Interviewer: The target is a periplasmic divalent cation tolerance protein from Pseudomonadota, and the binder is a nanobody.

Target sequence: MHSQYIQLQVTVNDRKLAEQLIRALLQKRLIACGQCLPKMDSYYQWQGKIAIDEEYLLLLKTRRQHYQAAEQMIIKHHPYETPEIIATDIAVGHKAYLTWIQDET

Starting nanobody: QVQLQESGGGLVQPGGSLRLSCAASGLTSSIAATGWFRQAPGKEREFVAMIKRSGLYTDYADSVKGRFTISRDNGKNTVYLQMDSLKPEDTAVYYCAADLNPRHSRRSVDEYDSWGQGTQVTVSS

A model of the two together, with the target as the first chain:
Amino acid sequence: MHSQYIQLQVTVNDRKLAEQLIRALLQKRLIACGQCLPKMDSYYQWQGKIAIDEEYLLLLKTRRQHYQAAEQMIIKHHPYETPEIIATDIAVGHKAYLTWIQDET
Amino acid sequence: QVQLQESGGGLVQPGGSLRLSCAASGLTSSIAATGWFRQAPGKEREFVAMIKRSGLYTDYADSVKGRFTISRDNGKNTVYLQMDSLKPEDTAVYYCAADLNPRHSRRSVDEYDSWGQGTQVTVSS
């Protein structure tokens, strides 16, 4: 059984692009809320070596029914060929906050 | 390995148009994004435009936005830069470049792995 509510996790390497993406998703009511966390180091394997890039993590609150549309919009506005776009279930939450997510999406 | 060859440069009057081509060969399936850069004499190489392999995202320098269009031909491993409304300030050697890392932003010279030899574009009356 899957929660109706999800949090998307998306990384980008440009703060202006992060803001533009969050604004676009909000305007389309595909998310209720987005946070852009401070700059972080991302470690990953690339061509047999560990690469380190500076990135920003976006946390986006929405309903499961909007995942596909949100993903498509994120891909269209994302410079990476294979961007990180994943979702986790919100297993429990404050009822008023979850209701607000429903009302704003 | 990926090899890139630019073509389509030349001399054109202000207001004119040119279409640059970047033909890729070798391990072309490994290309995640293709970009165009330019370098005027005595200047640093600067970003012009990029397109990711899927074609779903393009980006442009502010100085060329609305005048230049980047596109790709999936069947020919070729990326194009249509340059319209050319200005003397657009005079430069234009380079195409390939980024093999699918997890990069594409504006910085340092993020591109393979480069062509360049094609001259001259805009003068």
């Amino acid at each position: 059984m899957h929660s109706q509510y999800i949090q998307l996790q998306v990384t980008v390497n440009d703060r202006k692009l992060a803001e533009q993406l969050i604004r676009a998703l909000l305007q389309k009511r595909l998310i209720a809320c987005g946070q852009c966390l401070p700059k972080m180091d991302s470690y990953y394997q690339w061509q047999g070596k560990i690469a380190i890039d500076e990135e920003y993590l976006l946390l986006l609150k929405t309903r499961r029914q909007h995942y596909q549309a949100a993903e498509q919009m994120i891909i269209k506005h994302h410079p990476y060929e294979t961007p990180e776009i994943i979702a986790t279930d919100i297993a429990v939450g404050h009822k008023a906050y979850l209701t607000w997510i429903q009302d704003e999406t | 390995q990926v090899q890139l060859q630019e073509s389509g440069g030349g001399l054109v009057q202000p207001g004119g148009s040119l279409r640059l081509s970047c033909a890729a060969s070798g391990l072309t399936s490994s290309i995640a994004a293709t970009g165009w850069f330019r370098q005027a004499p005595g200047k640093e190489r600067e970003f012009v435009a990029m397109i990711k392999r899927s074609g779903l995202y393009t980006d442009y320098a502010d100085s060329v936005k609305g005048r230049f269009t980047i596109s790709r031909d999936n069947g020919k491993n070729t990326v194009y830069l249509q340059m319209d409304s050319l200005k003397p300030e657009d005079t430069a050697v234009y380079y195409c470049a390939a980024d093999l890392n699918p997890r990069h932003s594409r504006r910085s010279v340092d993020e591109y792995d393979s480069w062509g030899q360049g094609t001259q574009v001259t805009v003068s009356s």

How does the starting design sit?

Designer: All structures and binding effects here come from computation rather than measurement. With each chain numbered sequentially, the binder's CDR2 and CDR3 meet at the target's loop from His78 to Thr82. CDR2 supplies hydrogen bonds to the target's backbone and a tyrosine that rests against the loop. CDR3 also reaches the strand residues Tyr44, Trp46 and Glu55.

Interviewer: Take L56S/Y57S/N101G. The binder's Leu56 grazes target Ile75 and Lys76, Tyr57 lies against His77, His78 and Pro79, and Asn101 hydrogen-bonds to Tyr44 and contacts Trp46. Can this variant out-bind the starting design?

Designer: No, it is predicted to fall far short, with no reliable pose. Losing both an aromatic ring and a hydrogen-bonding amide plausibly weakens two separate patches.

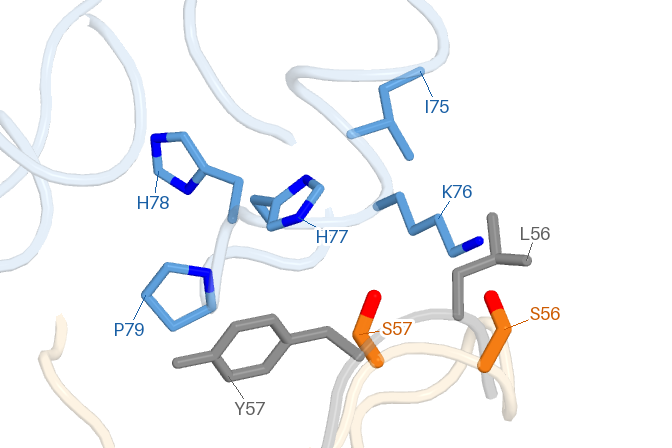
Y57S and L56S overlaid on the earlier pose near target Ile75 to Pro79, with old side chains gray, new ones orange and target residues blue. Throughout, dashed lines are the polar contacts of just the one model drawn; only those that persist from model to model count as bonds in the text.

Interviewer: In A32G/L100N/S105A, Ala32 brushes target Glu81, Leu100 rests on Trp46, and Ser105 skims Asn13 and Tyr80. Should these edits go into affinity maturation?

Designer: No, they are expected to undermine binding badly, and the placement becomes uncertain. Asparagine may be too polar a partner for the tryptophan, though the other edits could contribute.

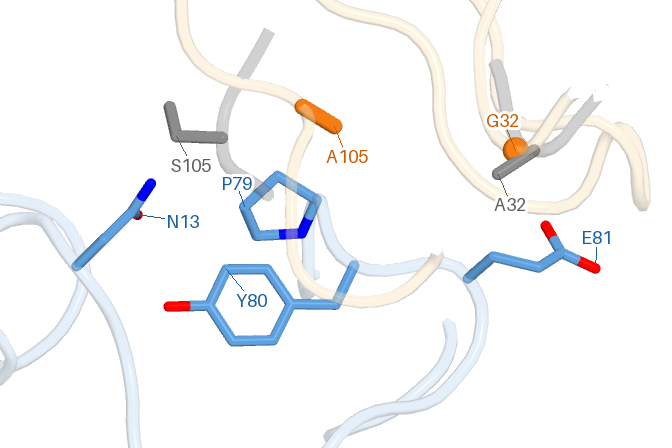
S105A and A32G near target Asn13, Pro79, Tyr80 and Glu81.

Interviewer: R53H/L56M/N101S revisits Leu56 and Asn101 and replaces the binder's Arg53, which leans on target Glu81 and hydrogen-bonds to it through its backbone. How does it compare?

Designer: Predicted binding is much worse, without a dependable pose. Serine may be too short to reach Tyr44, and histidine gives up a steady positive charge beside the glutamate.

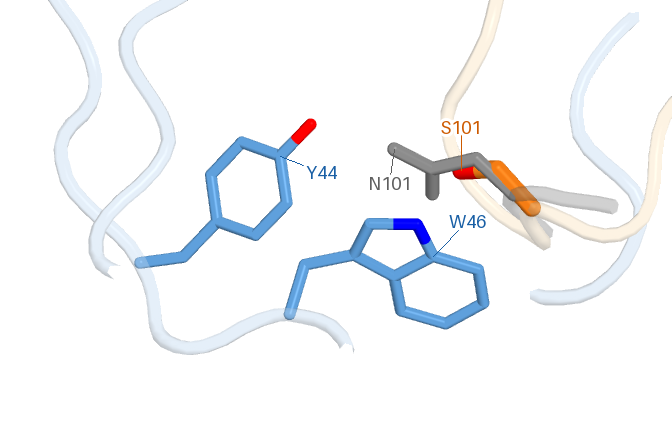
N101S beside target Tyr44 and Trp46.

Interviewer: S54K/L100Y/N101F changes Ser54, whose backbone bonds to target Glu81, and both Leu100 and Asn101 at Trp46. Does that compromise binding?

Designer: Yes, severely in the prediction, which finds no convincing arrangement. Phenylalanine cannot make Asn101's hydrogen bond, but any of these larger side chains could be responsible.

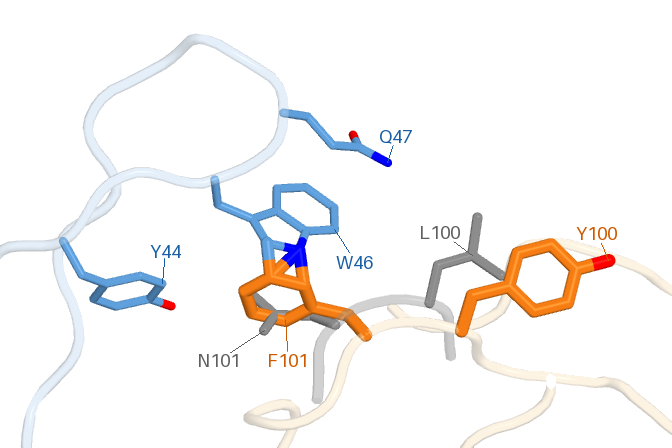
N101F and L100Y near target Tyr44, Trp46 and Gln47.

Interviewer: Can A32V/R53P/R106T bind more tightly? Ala32 and Arg53 sit by target Glu81, and Arg106 lightly touches Pro79, Tyr80 and Glu81.

Designer: No, modelled binding drops sharply and the pose is unresolved. Proline lacks a backbone NH and restricts the loop's shape, which could disturb the bonding to Glu81.

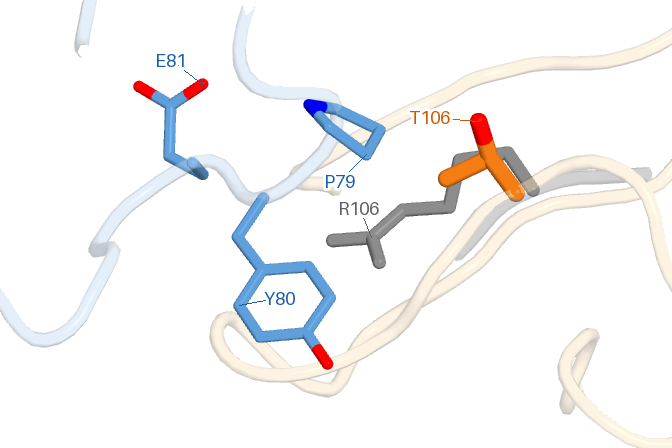
R106T near target Pro79, Tyr80 and Glu81.

Interviewer: Consider N101W/P102Y/R103F. Beside Asn101, Pro102 nestles against target Trp46 and Thr82 and bonds backbone to backbone with Glu81 and Thr82. Arg103 lies on Tyr44 and forms a salt bridge with Glu55. Are these edits worth taking forward?

Designer: No, they are predicted to harm binding greatly, leaving no trustworthy pose. Three aromatic side chains probably crowd a closely fitted stretch while removing its polar side-chain contacts.

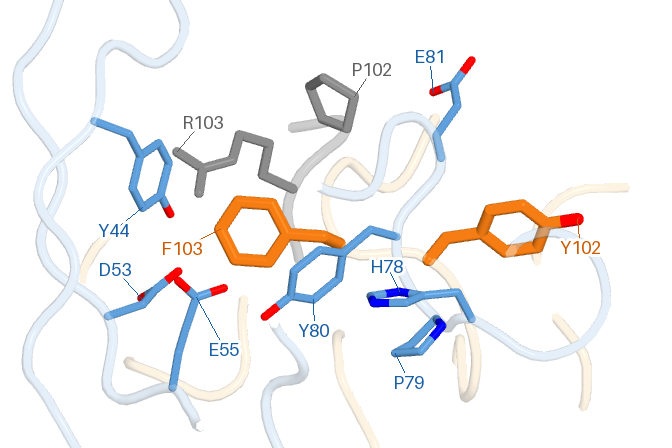
R103F and P102Y near target Tyr44, Glu55 and His78 to Glu81.

Interviewer: R53A/P102G/E111Q trims Arg53 and Pro102, both bonded to target Glu81, and changes Glu111, which has no lasting contact. Where does that leave binding?

Designer: It is computed to be far weaker, with no settled pose. Glycine can still form backbone bonds, but it loses proline's packing surface and rigidity, which may be part of the cost.

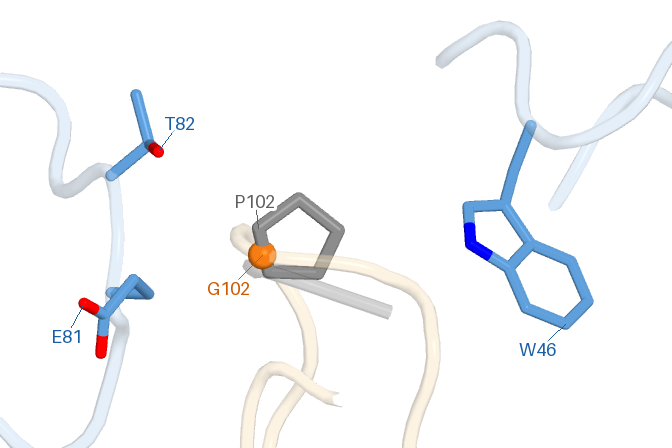
P102G near target Trp46, Glu81 and Thr82.

Interviewer: In L100Y/H104S/S108G, Leu100 contacts target Trp46, His104 grazes Asn13, Tyr44, Asp53, Pro79 and Tyr80, and Ser108 makes no steady contact. Does binding suffer?

Designer: No, it is a predicted improvement, and this variant becomes the current lead. Tyr100 still rests on Trp46, Ser104 touches the target only lightly, and Gly108 stays clear. The unedited Ser105 gains a backbone hydrogen bond to Asn13 and settles against Pro79 and Tyr80. Removing histidine's bulk may let the loop sit closer, though no edit is isolated. L100Y also appears in an earlier, much weaker variant, so its companions evidently matter.

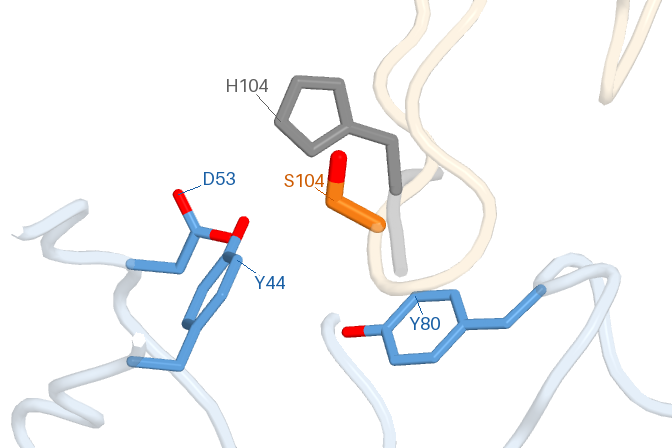
H104S near target Tyr44, Asp53 and Tyr80.

Interviewer: Can M50W/S54Y/P102H out-bind the current lead? Met50 skims target Pro79, Ser54 bonds to Glu81, and Pro102 now packs against Trp46 and Glu81, keeping its backbone bonds.

Designer: No, it is expected to bind far more weakly, and no credible pose emerges. Larger rings may keep the binder's backbone from approaching the target loop.

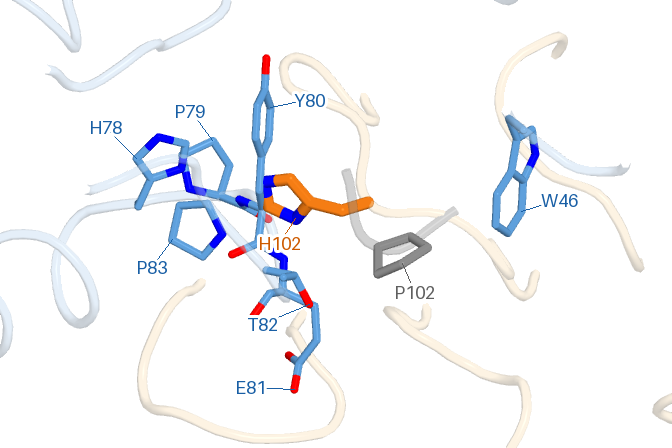
P102H overlaid on the earlier pose near target Trp46 and His78 to Pro83.

Interviewer: Y57G/Y100F/N101D alters Tyr57 on target His77 to Pro79, Tyr100 on Trp46, and Asn101 at Tyr44. Should it be kept?

Designer: No, predicted binding deteriorates greatly, with no clear placement. Glycine removes Tyr57's packing entirely. Aspartate keeps asparagine's shape but swaps a donor group for negative charge, which may suit this aromatic patch poorly.

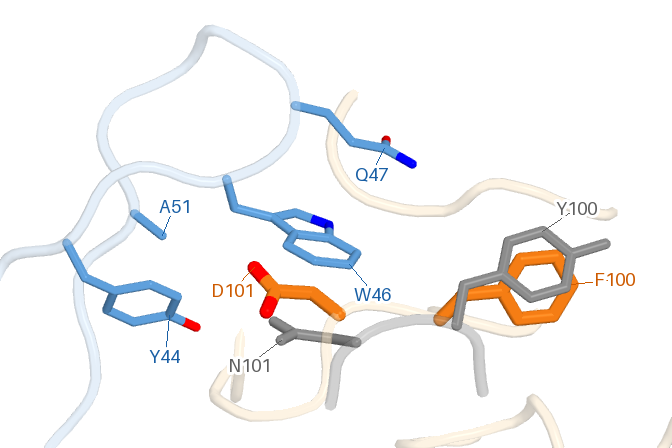
N101D and Y100F near target Tyr44, Trp46 and Gln47.

Interviewer: With S104T/S105R/R106Q, Ser104 starts out grazing target Tyr44, Asp53 and Tyr80, and Ser105 engages Asn13, Pro79 and Tyr80. In the current lead, Arg106 forms a salt bridge with Asp53. How does the variant compare?

Designer: It is modelled as binding much worse. Thr104 makes only light contacts. Arg105 gains a salt bridge with target Asp14 and packs against Asn13 and Pro79, but loses the backbone bond and the Tyr80 packing. Gln106 merely brushes Pro79. The new charge pair apparently cannot repay those losses and the missing Asp53 bridge.

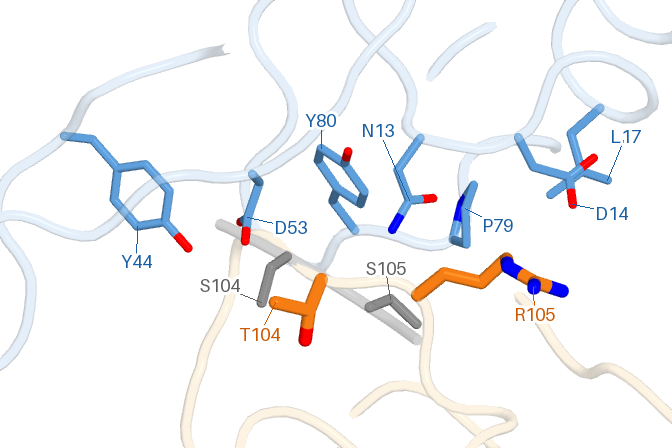
S105R and S104T near target Asn13, Asp14, Asp53, Pro79 and Tyr80.

Interviewer: R103K/S104G/R106L replaces Arg103 on target Tyr44, the lightly touching Ser104, and Arg106 at Asp53. Is binding compromised?

Designer: Yes, heavily according to the prediction, and the pose is indeterminate. Leucine cannot form the salt bridge, and lysine lacks the flat guanidinium group that may suit Tyr44.

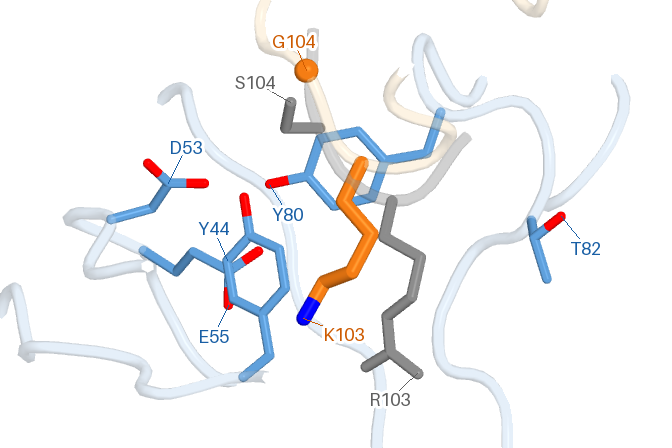
R103K and S104G near target Tyr44, Asp53, Glu55 and Tyr80.

Interviewer: D99F/V109P/D110G changes three CDR3 residues with no steady target contact. Can it beat the current lead?

Designer: Yes, it is predicted to bind better and becomes the current lead. None of the new residues holds a contact either, so direct contacts don't explain the gain. Proline and glycine might favor a suitable loop shape, or removing two negative charges might help near an acidic surface.

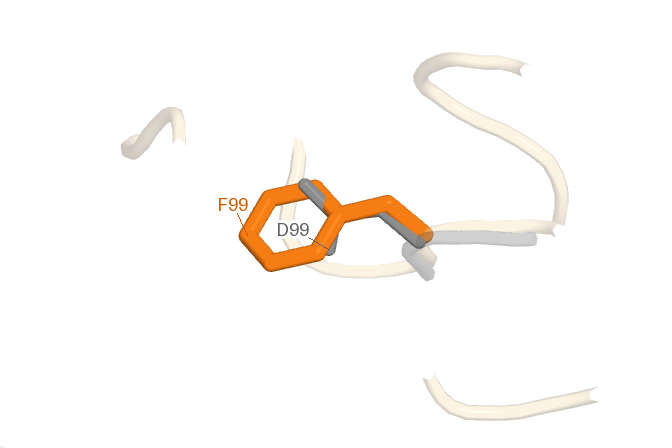
D99F, with no target residue close enough to be drawn.

Interviewer: K52V/S54D/P102F replaces Lys52, which hydrogen-bonds to the backbone of target Ile75, His78 and Tyr80, along with Ser54 and Pro102 at Glu81. Does it merit further maturation?

Designer: No, the expected loss of binding is large, and no firm pose remains. Valine cannot supply lysine's bonds, aspartate may repel Glu81, and phenylalanine may not fit in proline's place.

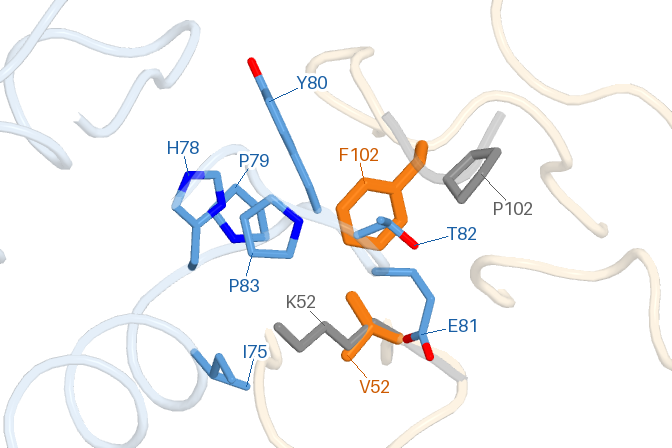
P102F and K52V overlaid on the earlier pose near target Ile75 and His78 to Pro83.

Interviewer: In L56R/Y57R/S104T, Leu56 grazes target Ile75 and Lys76, Tyr57 covers His77 to Pro79, and Ser104 now hydrogen-bonds to Asp53. How does it fare?

Designer: Its predicted binding is far worse. Arg56 only brushes Lys76. Arg57 bonds to the His77 backbone and packs on His77 and His78, but leaves Pro79. Thr104 bonds to both Asn13 and Asp53. Despite the extra hydrogen bonds, losing the ring against Pro79 or adding positive charge near Lys76 may cost more.

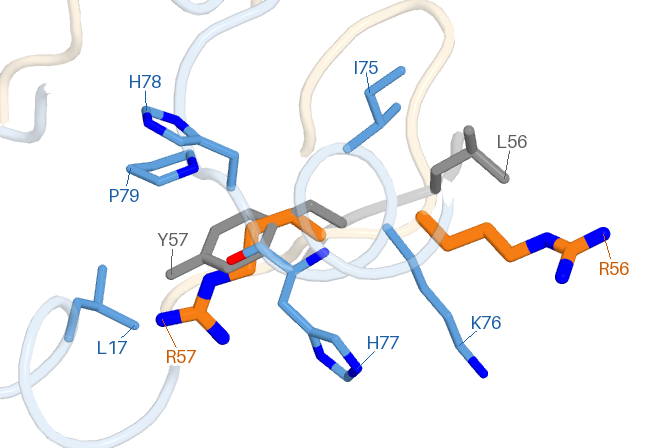
Y57R and L56R near target Ile75 to Pro79.

Interviewer: K52Y/R53P/R103K changes Lys52 at the target's backbone, Arg53 at Glu81 and Arg103 at Tyr44. Does it weaken binding?

Designer: Yes, the model predicts a steep decline and cannot place the binder reliably. Tyrosine is unlikely to reproduce the bonds that lysine's amino group makes, and proline may distort CDR2.

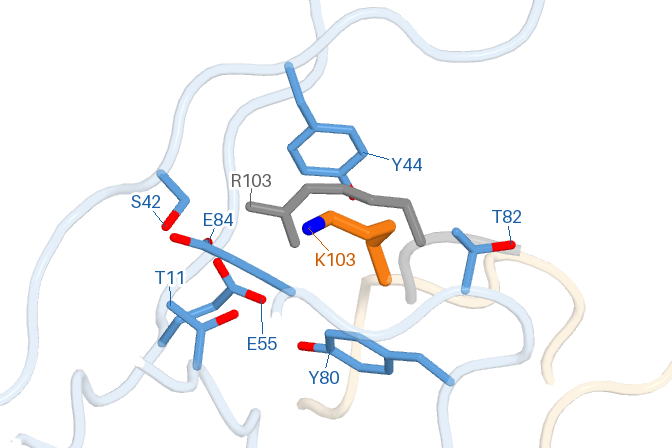
R103K near target Tyr44, Glu55, Tyr80 and Thr82.

Interviewer: Which design is best overall?

Designer: The one combining L100Y/H104S/S108G with D99F/V109P/D110G. It is predicted to bind far better than the start, with moderate confidence in its interface.

Final nanobody: QVQLQESGGGLVQPGGSLRLSCAASGLTSSIAATGWFRQAPGKEREFVAMIKRSGLYTDYADSVKGRFTISRDNGKNTVYLQMDSLKPEDTAVYYCAAFYNPRSSRRGPGEYDSWGQGTQVTVSS

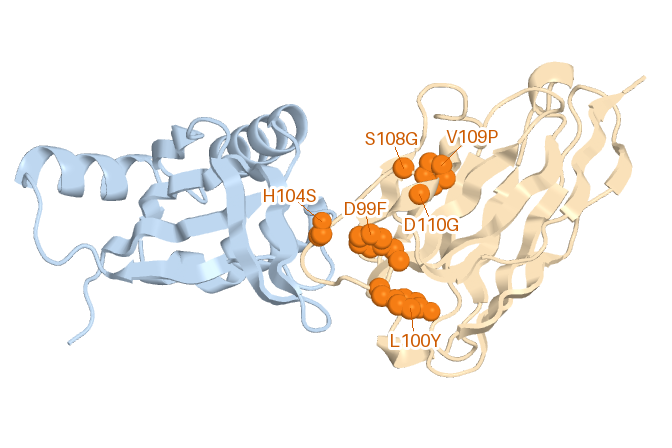
The whole final complex, with the target pale blue, the binder pale orange and side chains that differ from the start as orange spheres.

Interviewer: What does this target want from a binder?

Designer: The predictions favor keeping a close fit to the target's His78 to Thr82 loop. In CDR2, that means Lys52 donating hydrogen bonds to the target's backbone, Arg53 and Ser54 presenting their backbones to Glu81, and an aromatic ring at 57 against Pro79. In CDR3, it means Asn101's amide at Tyr44, the compact, rigid Pro102 by Trp46 and Glu81, and Arg103 lying on Tyr44. Small serines at 104 and 105 bond to target Asp53 and Asn13, while Arg106 supplies a positive charge to Asp53.

They disfavor crowding or stripping that core, or trading its packing for extra polar contacts. Because edits always come in groups, these preferences are inferences. The predicted gains come from changing CDR3 around the core while leaving binder positions 52 to 57 and 101 to 103 intact.